Shaping a nanobody against a NarL/FixJ family response regulator

The starting design was a 113-residue nanobody with no reliably predicted position on its target, a DNA-binding NarL/FixJ family response regulator from Actinoplanes. Every structure and binding effect described here was computed rather than measured.

Target sequence: MTRVLICAVHTLTRLGLRVVVDGCPGAALAGEAADGQRALGLVRSLRPDVLIVDEAPPEVDGVELSWRTRDDPVAPAVLLLLDHGDQRVAEGLRAGVLGMLNKDCEPSELGAAVLAVIAGRRFVSTRPGGRAAPGVPLALARLTPRELEVLALLAGGLSNEEISAQLLVSRPTVKYHVSHLLQKLDVRDRLQAAVFAYQHGITGPTG

Starting nanobody: DVQLQASGGGSVQAGGSLRLSCVASQNLDDFESIGWYRQVPGSQRERVALIHKEETLYAGSVEGRFTISRDNAKNSIYLQMNNLKPEDSAVYYCRARTSTDYWGQGTQVTVSS

Predicted structure:
Amino acid sequence: MTRVLICAVHTLTRLGLRVVVDGCPGAALAGEAADGQRALGLVRSLRPDVLIVDEAPPEVDGVELSWRTRDDPVAPAVLLLLDHGDQRVAEGLRAGVLGMLNKDCEPSELGAAVLAVIAGRRFVSTRPGGRAAPGVPLALARLTPRELEVLALLAGGLSNEEISAQLLVSRPTVKYHVSHLLQKLDVRDRLQAAVFAYQHGITGPTG
Amino acid sequence: DVQLQASGGGSVQAGGSLRLSCVASQNLDDFESIGWYRQVPGSQRERVALIHKEETLYAGSVEGRFTISRDNAKNSIYLQMNNLKPEDSAVYYCRARTSTDYWGQGTQVTVSS
């Protein structure tokens, strides 16, 4: 049974998050907090598996919470509800945040994010509503099939060593593919490539 | 009660550098986290850089350009800001956190193109 802590300033938001958690198979609410300092205390005392944060900085800063707890033996997987775009995604990933959603997401998308995070997978969807998928960017069309596989795995948080093992290619080969996909996507580094992948629905290996 | 005094703001041209300082009234090890936020009029304060234990956290917009540091002997934290851009113009506040937040009075940074 996955134990979930929620943190949100507004009571109605906490009620809504409670309903979503109650609807997730294998999840149970362990507690709730109205501010980040209380949430931090509850992380330490309750040792939840997942922390859902409705961001309202500076009082509730989920990136800071994730960052402060990420190396603790009791660190929860963190799912953030955010108002803002690409800069927040990169910050979250550096701080160890596993899931990020726009606050205006549909309840079904939030449920999917909770289930993904419970399973230890990254889930990033910062686009409001999400009804219309954008067309495939020209840059993605230029990637080779191998480069696309590498992009999906790095977006899932795998290191070059882990990608090498999963794709059964050498580490220098993985480094070559990463270098080339960065150039083709015109992104500065690996983290920006992961941000690009999330923005375009490229997440981990598909079965 | 914790008091924080921020200084070092000023005007600079794009590409320039500034160093902000914040002096706390007590030992920095008493805080769970310390760092800098900034605010443009009409917006919420945004996190710029924090220290927790010996680790640092930067906003994506300043990473690689700003460096936060501390000097426990002087109860001081610093923000070295390099390669400044007009969008870095804001009032910069230092913050120390325990069970509550303590804020400095702020220091204005203005970057002209």
């Amino acid at each position: 049974m996955t134990r979930v802590l929620i943190c949100a300033v507004h009571t109605l938001t906490r009620l809504g998050l409670r309903v979503v958690v109650d609807g997730c198979p294998g999840a149970a609410l362990a507690g709730e907090a109205a501010d980040g300092q209380r949430a931090l205390g509850l992380v330490r005392s309750l040792r939840p598996d997942v922390l859902i944060v409705d961001e309202a900085p500076p009082e509730v800063d989920g990136v800071e919470l994730s960052w402060r707890t990420r190396d603790d033996p009791v660190a929860p997987a963190v799912l953030l509800l955010l108002d803002h775009g690409d800069q927040r995604v990169a910050e979250g990933l550096r701080a160890g945040v596993l899931g990020m959603l726009n606050k205006d997401c549909e309840p079904s998308e939030l449920g999917a994010a909770v289930l993904a995070v419970i399973a230890g997978r990254r889930f990033v969807s910062t686009r409001p509503g999400g009804r219309a998928a954008p067309g495939v960017p020209l840059a993605l069309a230029r990637l080779t099939p191998r480069e696309l596989e590498v992009l999906a795995l790095l977006a899932g948080g795998l290191s070059n060593e882990e990608i090498s093992a999963q794709l059964l290619v050498s580490r220098p080969t993985v480094k070559y593919h990463v270098s080339h996909l960065l150039q083709k996507l015109d992104v500065r580094d690996r983290l920006q490539a992961a941000v690009f992948a999330y923005q375009h629905g490229i997440t981990g290996p598909t079965g | 009660d914790v008091q924080l005094q921020a200084s070092g703001g000023g005007s600079v041209q794009a590409g320039g550098s500034l160093r902000l300082s914040c002096v706390a009234s007590q030992n920095l090890d008493d805080f769970e986290s310390i760092g800098w936020y900034r605010q443009v009029p009409g917006s919420q304060r945004e996190r710029v850089a924090l220290i927790h234990k010996e680790e640092t956290l930067y906003a994506g917009s300043v990473e690689g350009r700003f460096t936060i540091s501390r000097d426990n002997a002087k109860n001081s934290i610093y923000l070295q800001m390099n390669n400044l851009k007009p969008e870095d113009s804001a009032v910069y506040y230092c913050r120390a956190r325990t069970s509550t937040d303590y804020w400095g009075q702020g220091t204005q940074v203005t970057v002209s193109s």

Residues were numbered sequentially along each chain, not by an antibody scheme. Each trial introduced mutations into the best design so far, called the template.

Trial 1 changed histidine 52 to arginine and threonine 56 to tryptophan, both in CDR2, and gave a predicted gain in binding. The nanobody now settled against a target helix. Its Arg52 formed a salt bridge with the target's Asp71, hydrogen-bonded to the backbone of Trp67 and packed against Trp67 and Arg68, while its Trp56 only grazed Trp67. The contacts pointed to the arginine, but neither mutation was tested alone. This pair became the template.

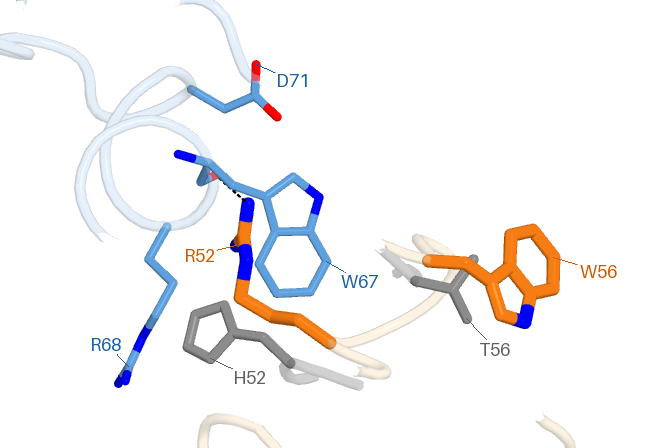
Histidine 52 to arginine and threonine 56 to tryptophan, with old side chains gray, new ones orange and the target's Trp67, Arg68 and Asp71 blue. Here and below, any dashes link polar atoms that lie close in one sampled model; the discussion ignores those that don't recur across predictions.

Trial 2 combined tyrosine 58 to lysine in CDR2 with aspartate 101 to tyrosine in CDR3, and the variant ranked far lower. Tyr58 had brushed the target's Glu91, and Asp101 had lain near the like charge of its Glu59. Although both substitutions seemed compatible with acidic neighbors, no dependable pose remained, and the blame could not be divided.

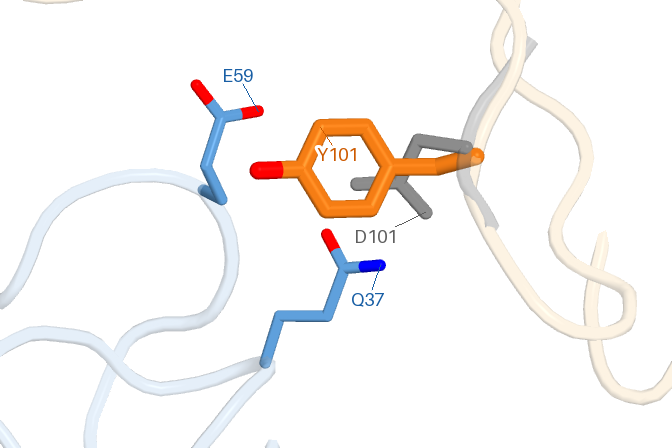
Aspartate 101 to tyrosine, overlaid on the template's pose near the target's Gln37 and Glu59.

In trial 3, arginine 52 to phenylalanine was predicted to diminish binding sharply, leaving the nanobody without a clear placement. An aromatic ring could in principle pack on the target's Trp67, but it could replace neither the hydrogen bond to that residue's backbone nor the salt bridge with Asp71. Those polar contacts probably helped fix CDR2 in place.

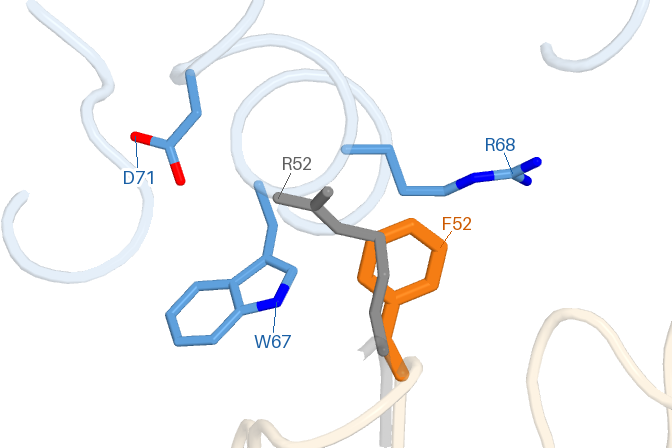
Arginine 52 to phenylalanine beside the target's Trp67, Arg68 and Asp71.

Trial 4 shortened glutamate 55 to aspartate in CDR2, and the modelled interface improved. Both acids packed on the target's Trp67 and paired with Arg70, despite the nearby negative charge of Asp71. Aspartate added a hydrogen bond to Trp67, suggesting that the shorter side chain positioned its carboxylate better. The nanobody's Arg47 also came to rest against the target's Glu64. Asp55 was carried forward.

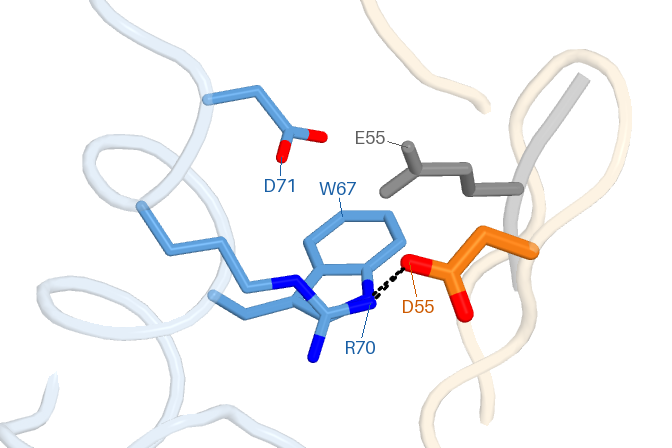
Glutamate 55 to aspartate with the target's Trp67, Arg70 and Asp71.

Trial 5, aspartate 55 to leucine, produced a large predicted loss, and the pose became uncertain. Leucine has a similar branched shape, but could form neither the salt bridge with the target's Arg70 nor the hydrogen bond to Trp67. The position appeared to need an acid.

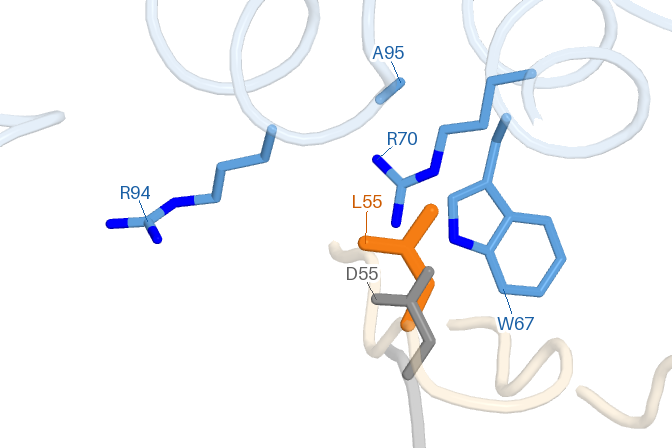
Aspartate 55 to leucine, superposed on the template's pose near the target's Trp67, Arg70, Arg94 and Ala95.

Trial 6 changed leucine 57 to methionine in CDR2, and the result was expected to be a much weaker binder. Leu57 had packed against the target's Val63 and Trp67, whereas the variant found no settled position. Since methionine is also hydrophobic, leucine's compact, branched shape probably mattered.

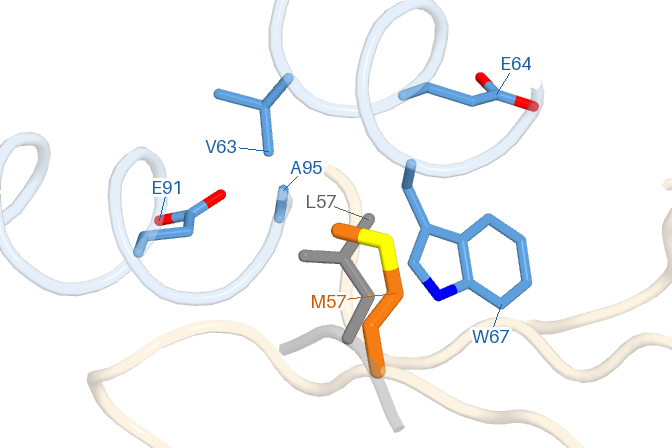
Leucine 57 to methionine among the target's Val63, Glu64, Trp67, Glu91 and Ala95.

With leucine 57 to phenylalanine, in trial 7, the modelled interface deteriorated severely. The placement was again unreliable, perhaps because a rigid ring could not fit where leucine had met the target's Val63 and Trp67.

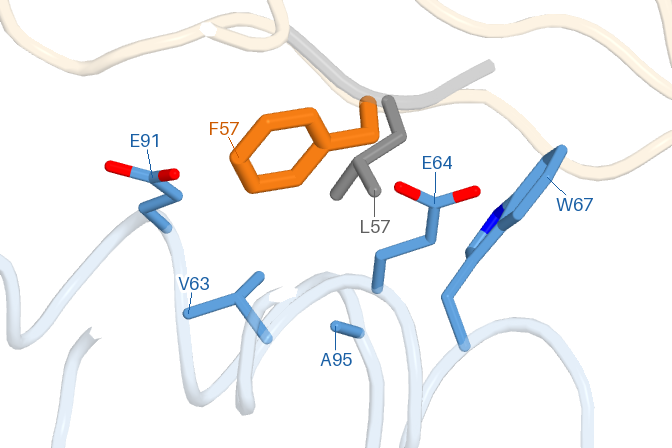
Leucine 57 to phenylalanine, laid onto the template's pose by the target's Val63, Glu64, Trp67, Glu91 and Ala95.

Trial 8 paired aspartate 55 to leucine with tyrosine 58 to histidine and ranked far below the template, with no convincing pose. Removing the acid that engaged the target's Arg70 and Trp67 had already had this effect alone. Histidine did not rescue it, and the value of Tyr58's light contact with the target's Glu91 remained unknown.

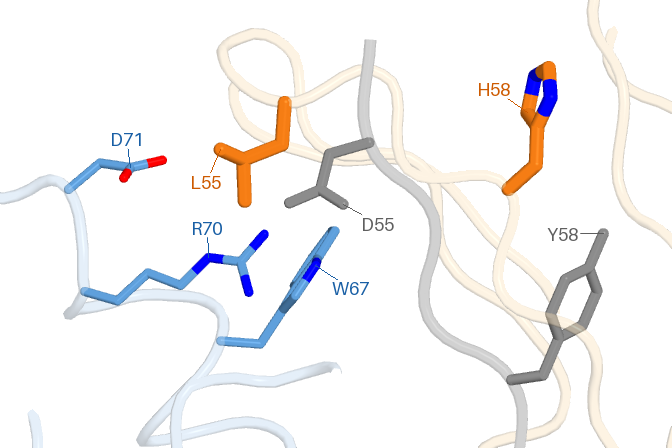
Aspartate 55 to leucine and tyrosine 58 to histidine, overlaid on the template's pose with the target's Trp67, Arg70 and Asp71.

In trial 9, isoleucine 51 to phenylalanine in CDR2 brought a steep predicted loss and left the binding mode unresolved. Ile51 had scarcely reached the target's Trp67, so its contacts did not explain this. The larger ring may have disturbed the loop's own packing.

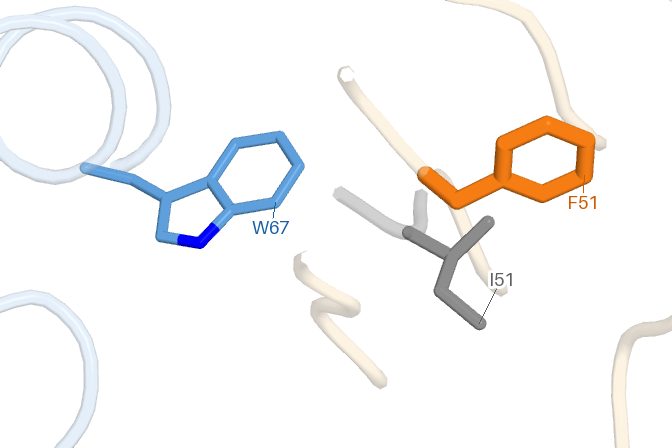
Isoleucine 51 to phenylalanine near the target's Trp67.

Trial 10 truncated arginine 95 to alanine in CDR3, which was predicted to diminish binding greatly. Arg95 had formed a salt bridge with the target's Glu64 while lying close to the positive Arg68. Without it the nanobody had no firm pose, suggesting that the attraction outweighed the repulsion.

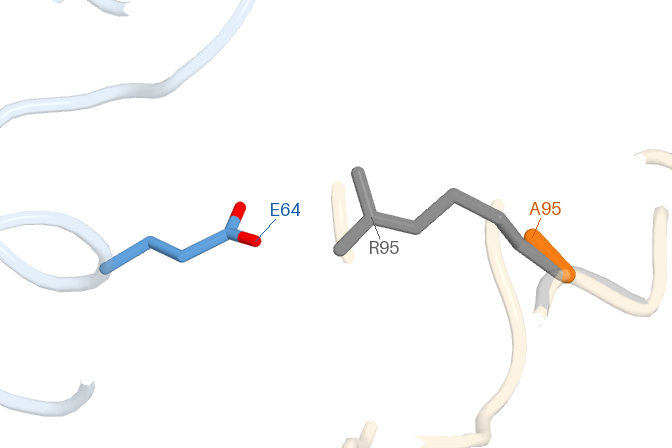
Arginine 95 to alanine, superposed on the template's pose opposite the target's Glu64.

Trial 11 introduced serine 33 to proline in CDR1 together with leucine 57 to tyrosine, and the modelled interface deteriorated badly. Both original residues had packed on the target's Trp67, and Leu57 also on Val63. Proline restricts the backbone and tyrosine adds bulk, so either might have caused the loss of a defined pose.

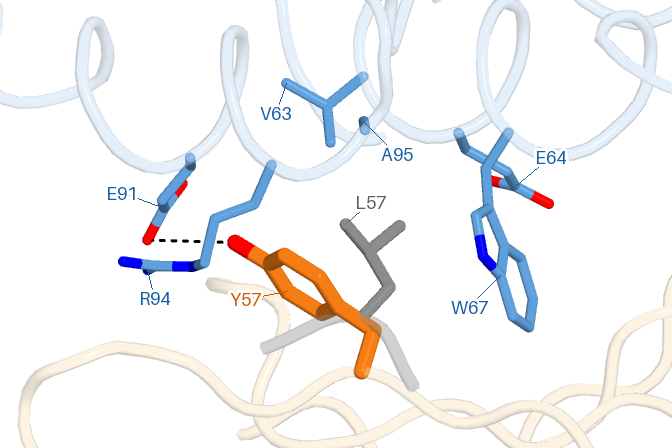
Leucine 57 to tyrosine with the target's Val63, Glu64, Trp67, Glu91, Arg94 and Ala95.

Trial 12 tested leucine 57 to tyrosine alone, and it too ranked far lower and could not be placed reliably. Tyrosine was therefore sufficient for the preceding result, leaving proline's effect unknown. As with methionine and phenylalanine, a longer side chain seemed to fit poorly against the target's Val63 and Trp67.

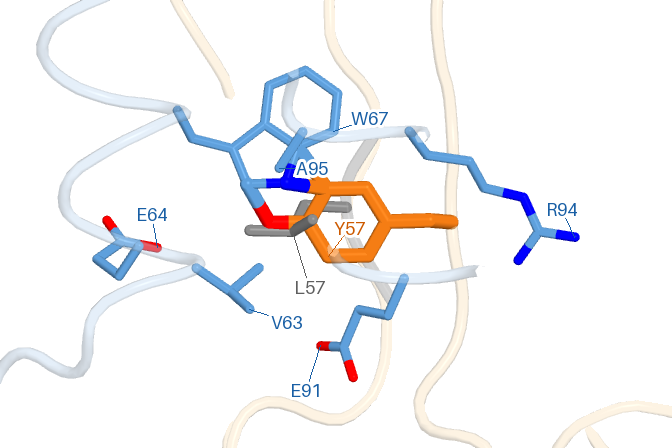
The single mutation leucine 57 to tyrosine among the target's Val63, Glu64, Trp67, Glu91, Arg94 and Ala95.

Trial 13 joined glutamate 32 to glutamine in CDR1 with alanine 59 to arginine in CDR2, for a large predicted loss. Glu32 had formed salt bridges with the target's Arg44 and Arg68, which a neutral amide could not retain. Ala59 had only skimmed the target's Glu91. Either the missing charge or the added bulk could have unsettled the pose.

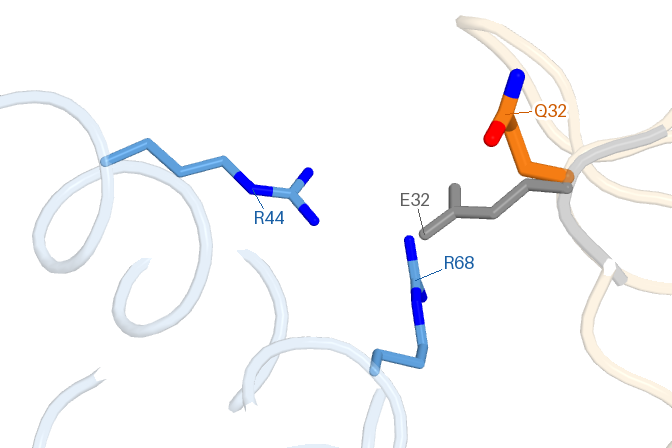
Glutamate 32 to glutamine, laid onto the template's pose near the target's Arg44 and Arg68.

Alanine 59 to valine, in trial 14, was expected to make a far weaker binder, again without a trustworthy pose. Alanine's marginal contact with the target's Glu91 offered little explanation. The position may have had no room for a larger side chain, which would also account for the preceding trial.

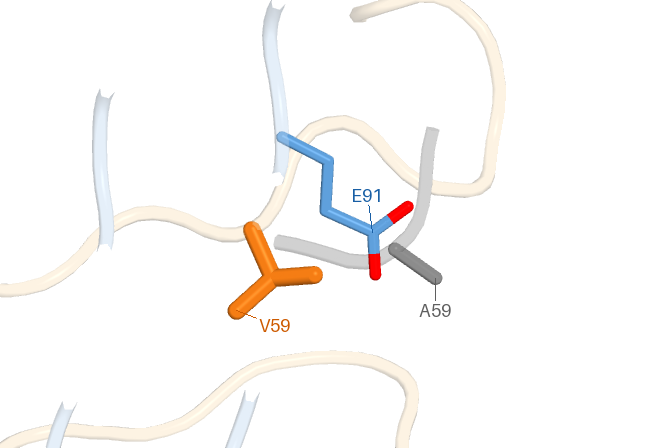
Alanine 59 to valine, overlaid on the template's pose beside the target's Glu91.

Trial 15 trimmed leucine 50 to alanine in CDR2, and the variant ranked much lower. Leucine had packed on the target's Glu64 and Trp67, but alanine reached only Trp67. Elsewhere, the nanobody's Asp55 stopped packing on Trp67 and its Gly60 lost a backbone hydrogen bond to the target's Glu91. New contacts, including a salt bridge from the nanobody's Arg47 to Glu64, did not compensate. Leucine's bulk apparently supported the surrounding interface.

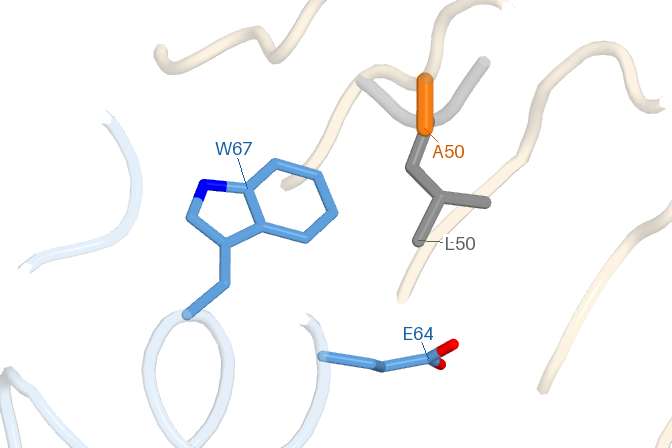
Leucine 50 to alanine against the target's Glu64 and Trp67.

In trial 16, arginine 97 to serine in CDR3 was predicted to boost binding. Arg97 had hydrogen-bonded to the target's Gln37, but had also pressed against the like-charged Arg68, which serine touched only lightly. Relief of that repulsion plausibly outweighed the lost bond. The nanobody's Gln44 also gained packing on the target's Pro58. Ser97 entered the template.

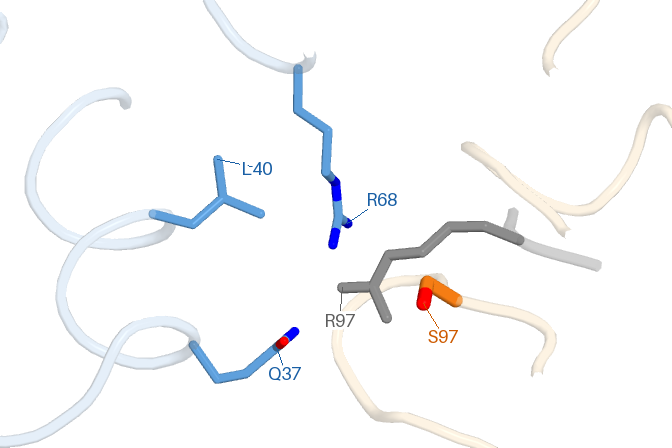
Arginine 97 to serine near the target's Gln37, Leu40 and Arg68.

Trial 17 changed serine 97 to glutamate and serine 99 to alanine, both in CDR3, and left predicted binding essentially unchanged. Glu97 packed on the target's Arg68 but approached its acidic Glu64, so attraction and repulsion may have cancelled. Ala99, like the serine before it, just grazed the target's Gln37. The template kept both serines.

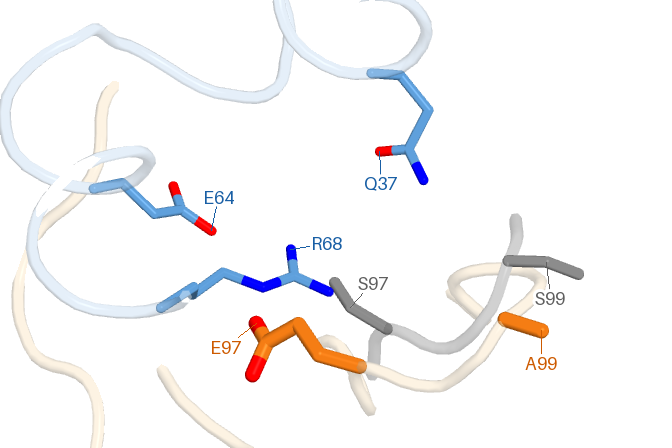
Serine 97 to glutamate and serine 99 to alanine with the target's Gln37, Glu64 and Arg68.

Trial 18 changed aspartate 101 to leucine, and the modelled interface improved. Aspartate had made only faint contact with the target's Gln37 and Val60, whereas leucine packed on both and on Glu59. An uncharged, aliphatic side chain probably suited this partly nonpolar, partly acidic patch. The nanobody's Ser97 gained a hydrogen bond to the target's Arg68, although its Gln44 left Pro58. Leu101 was retained.

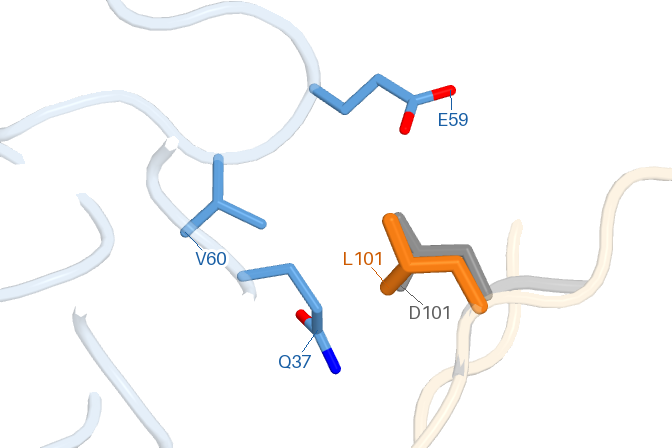
Aspartate 101 to leucine against the target's Gln37, Glu59 and Val60.

This design, carrying Arg52, Asp55, Trp56, Ser97 and Leu101, was the best overall. It ranked far higher than the starting nanobody and had a confidently predicted interface.

Final nanobody: DVQLQASGGGSVQAGGSLRLSCVASQNLDDFESIGWYRQVPGSQRERVALIRKEDWLYAGSVEGRFTISRDNAKNSIYLQMNNLKPEDSAVYYCRASTSTLYWGQGTQVTVSS

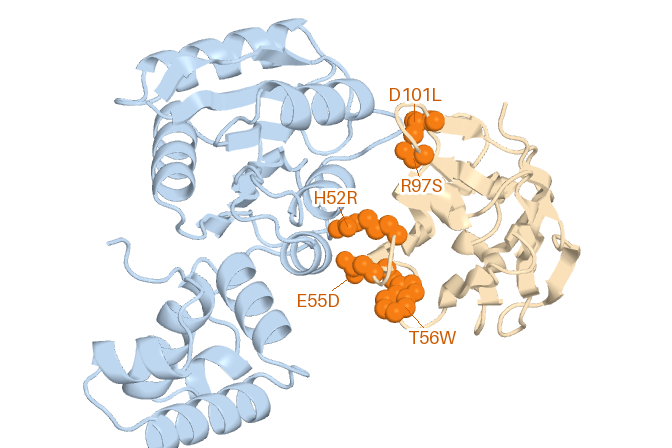
The final complex, with the target pale blue, the nanobody pale orange and the side chains that differ from the start as orange spheres.

The predictions favored a binder built around the target's helical Trp67, with leucines at nanobody positions 50 and 57 packing on it and on the neighboring Val63 and Glu64. Around this core they favored matched charges: the nanobody's Arg52 opposite the target's Asp71, Asp55 opposite Arg70, and Arg95 opposite Glu64. The nanobody's Glu32 paired with Arg44 and Arg68, though it was never tested alone. In CDR3, a small polar residue at 97 and leucine at 101 were preferred, the latter covering the target's Glu59 and Val60.

The changes to avoid, by the same predictions, were nonpolar replacements at nanobody positions 52, 55 and 95, a smaller residue at 50, longer or bulkier ones at 51, 57 and 59, and a positive charge at 97, beside the target's Arg68.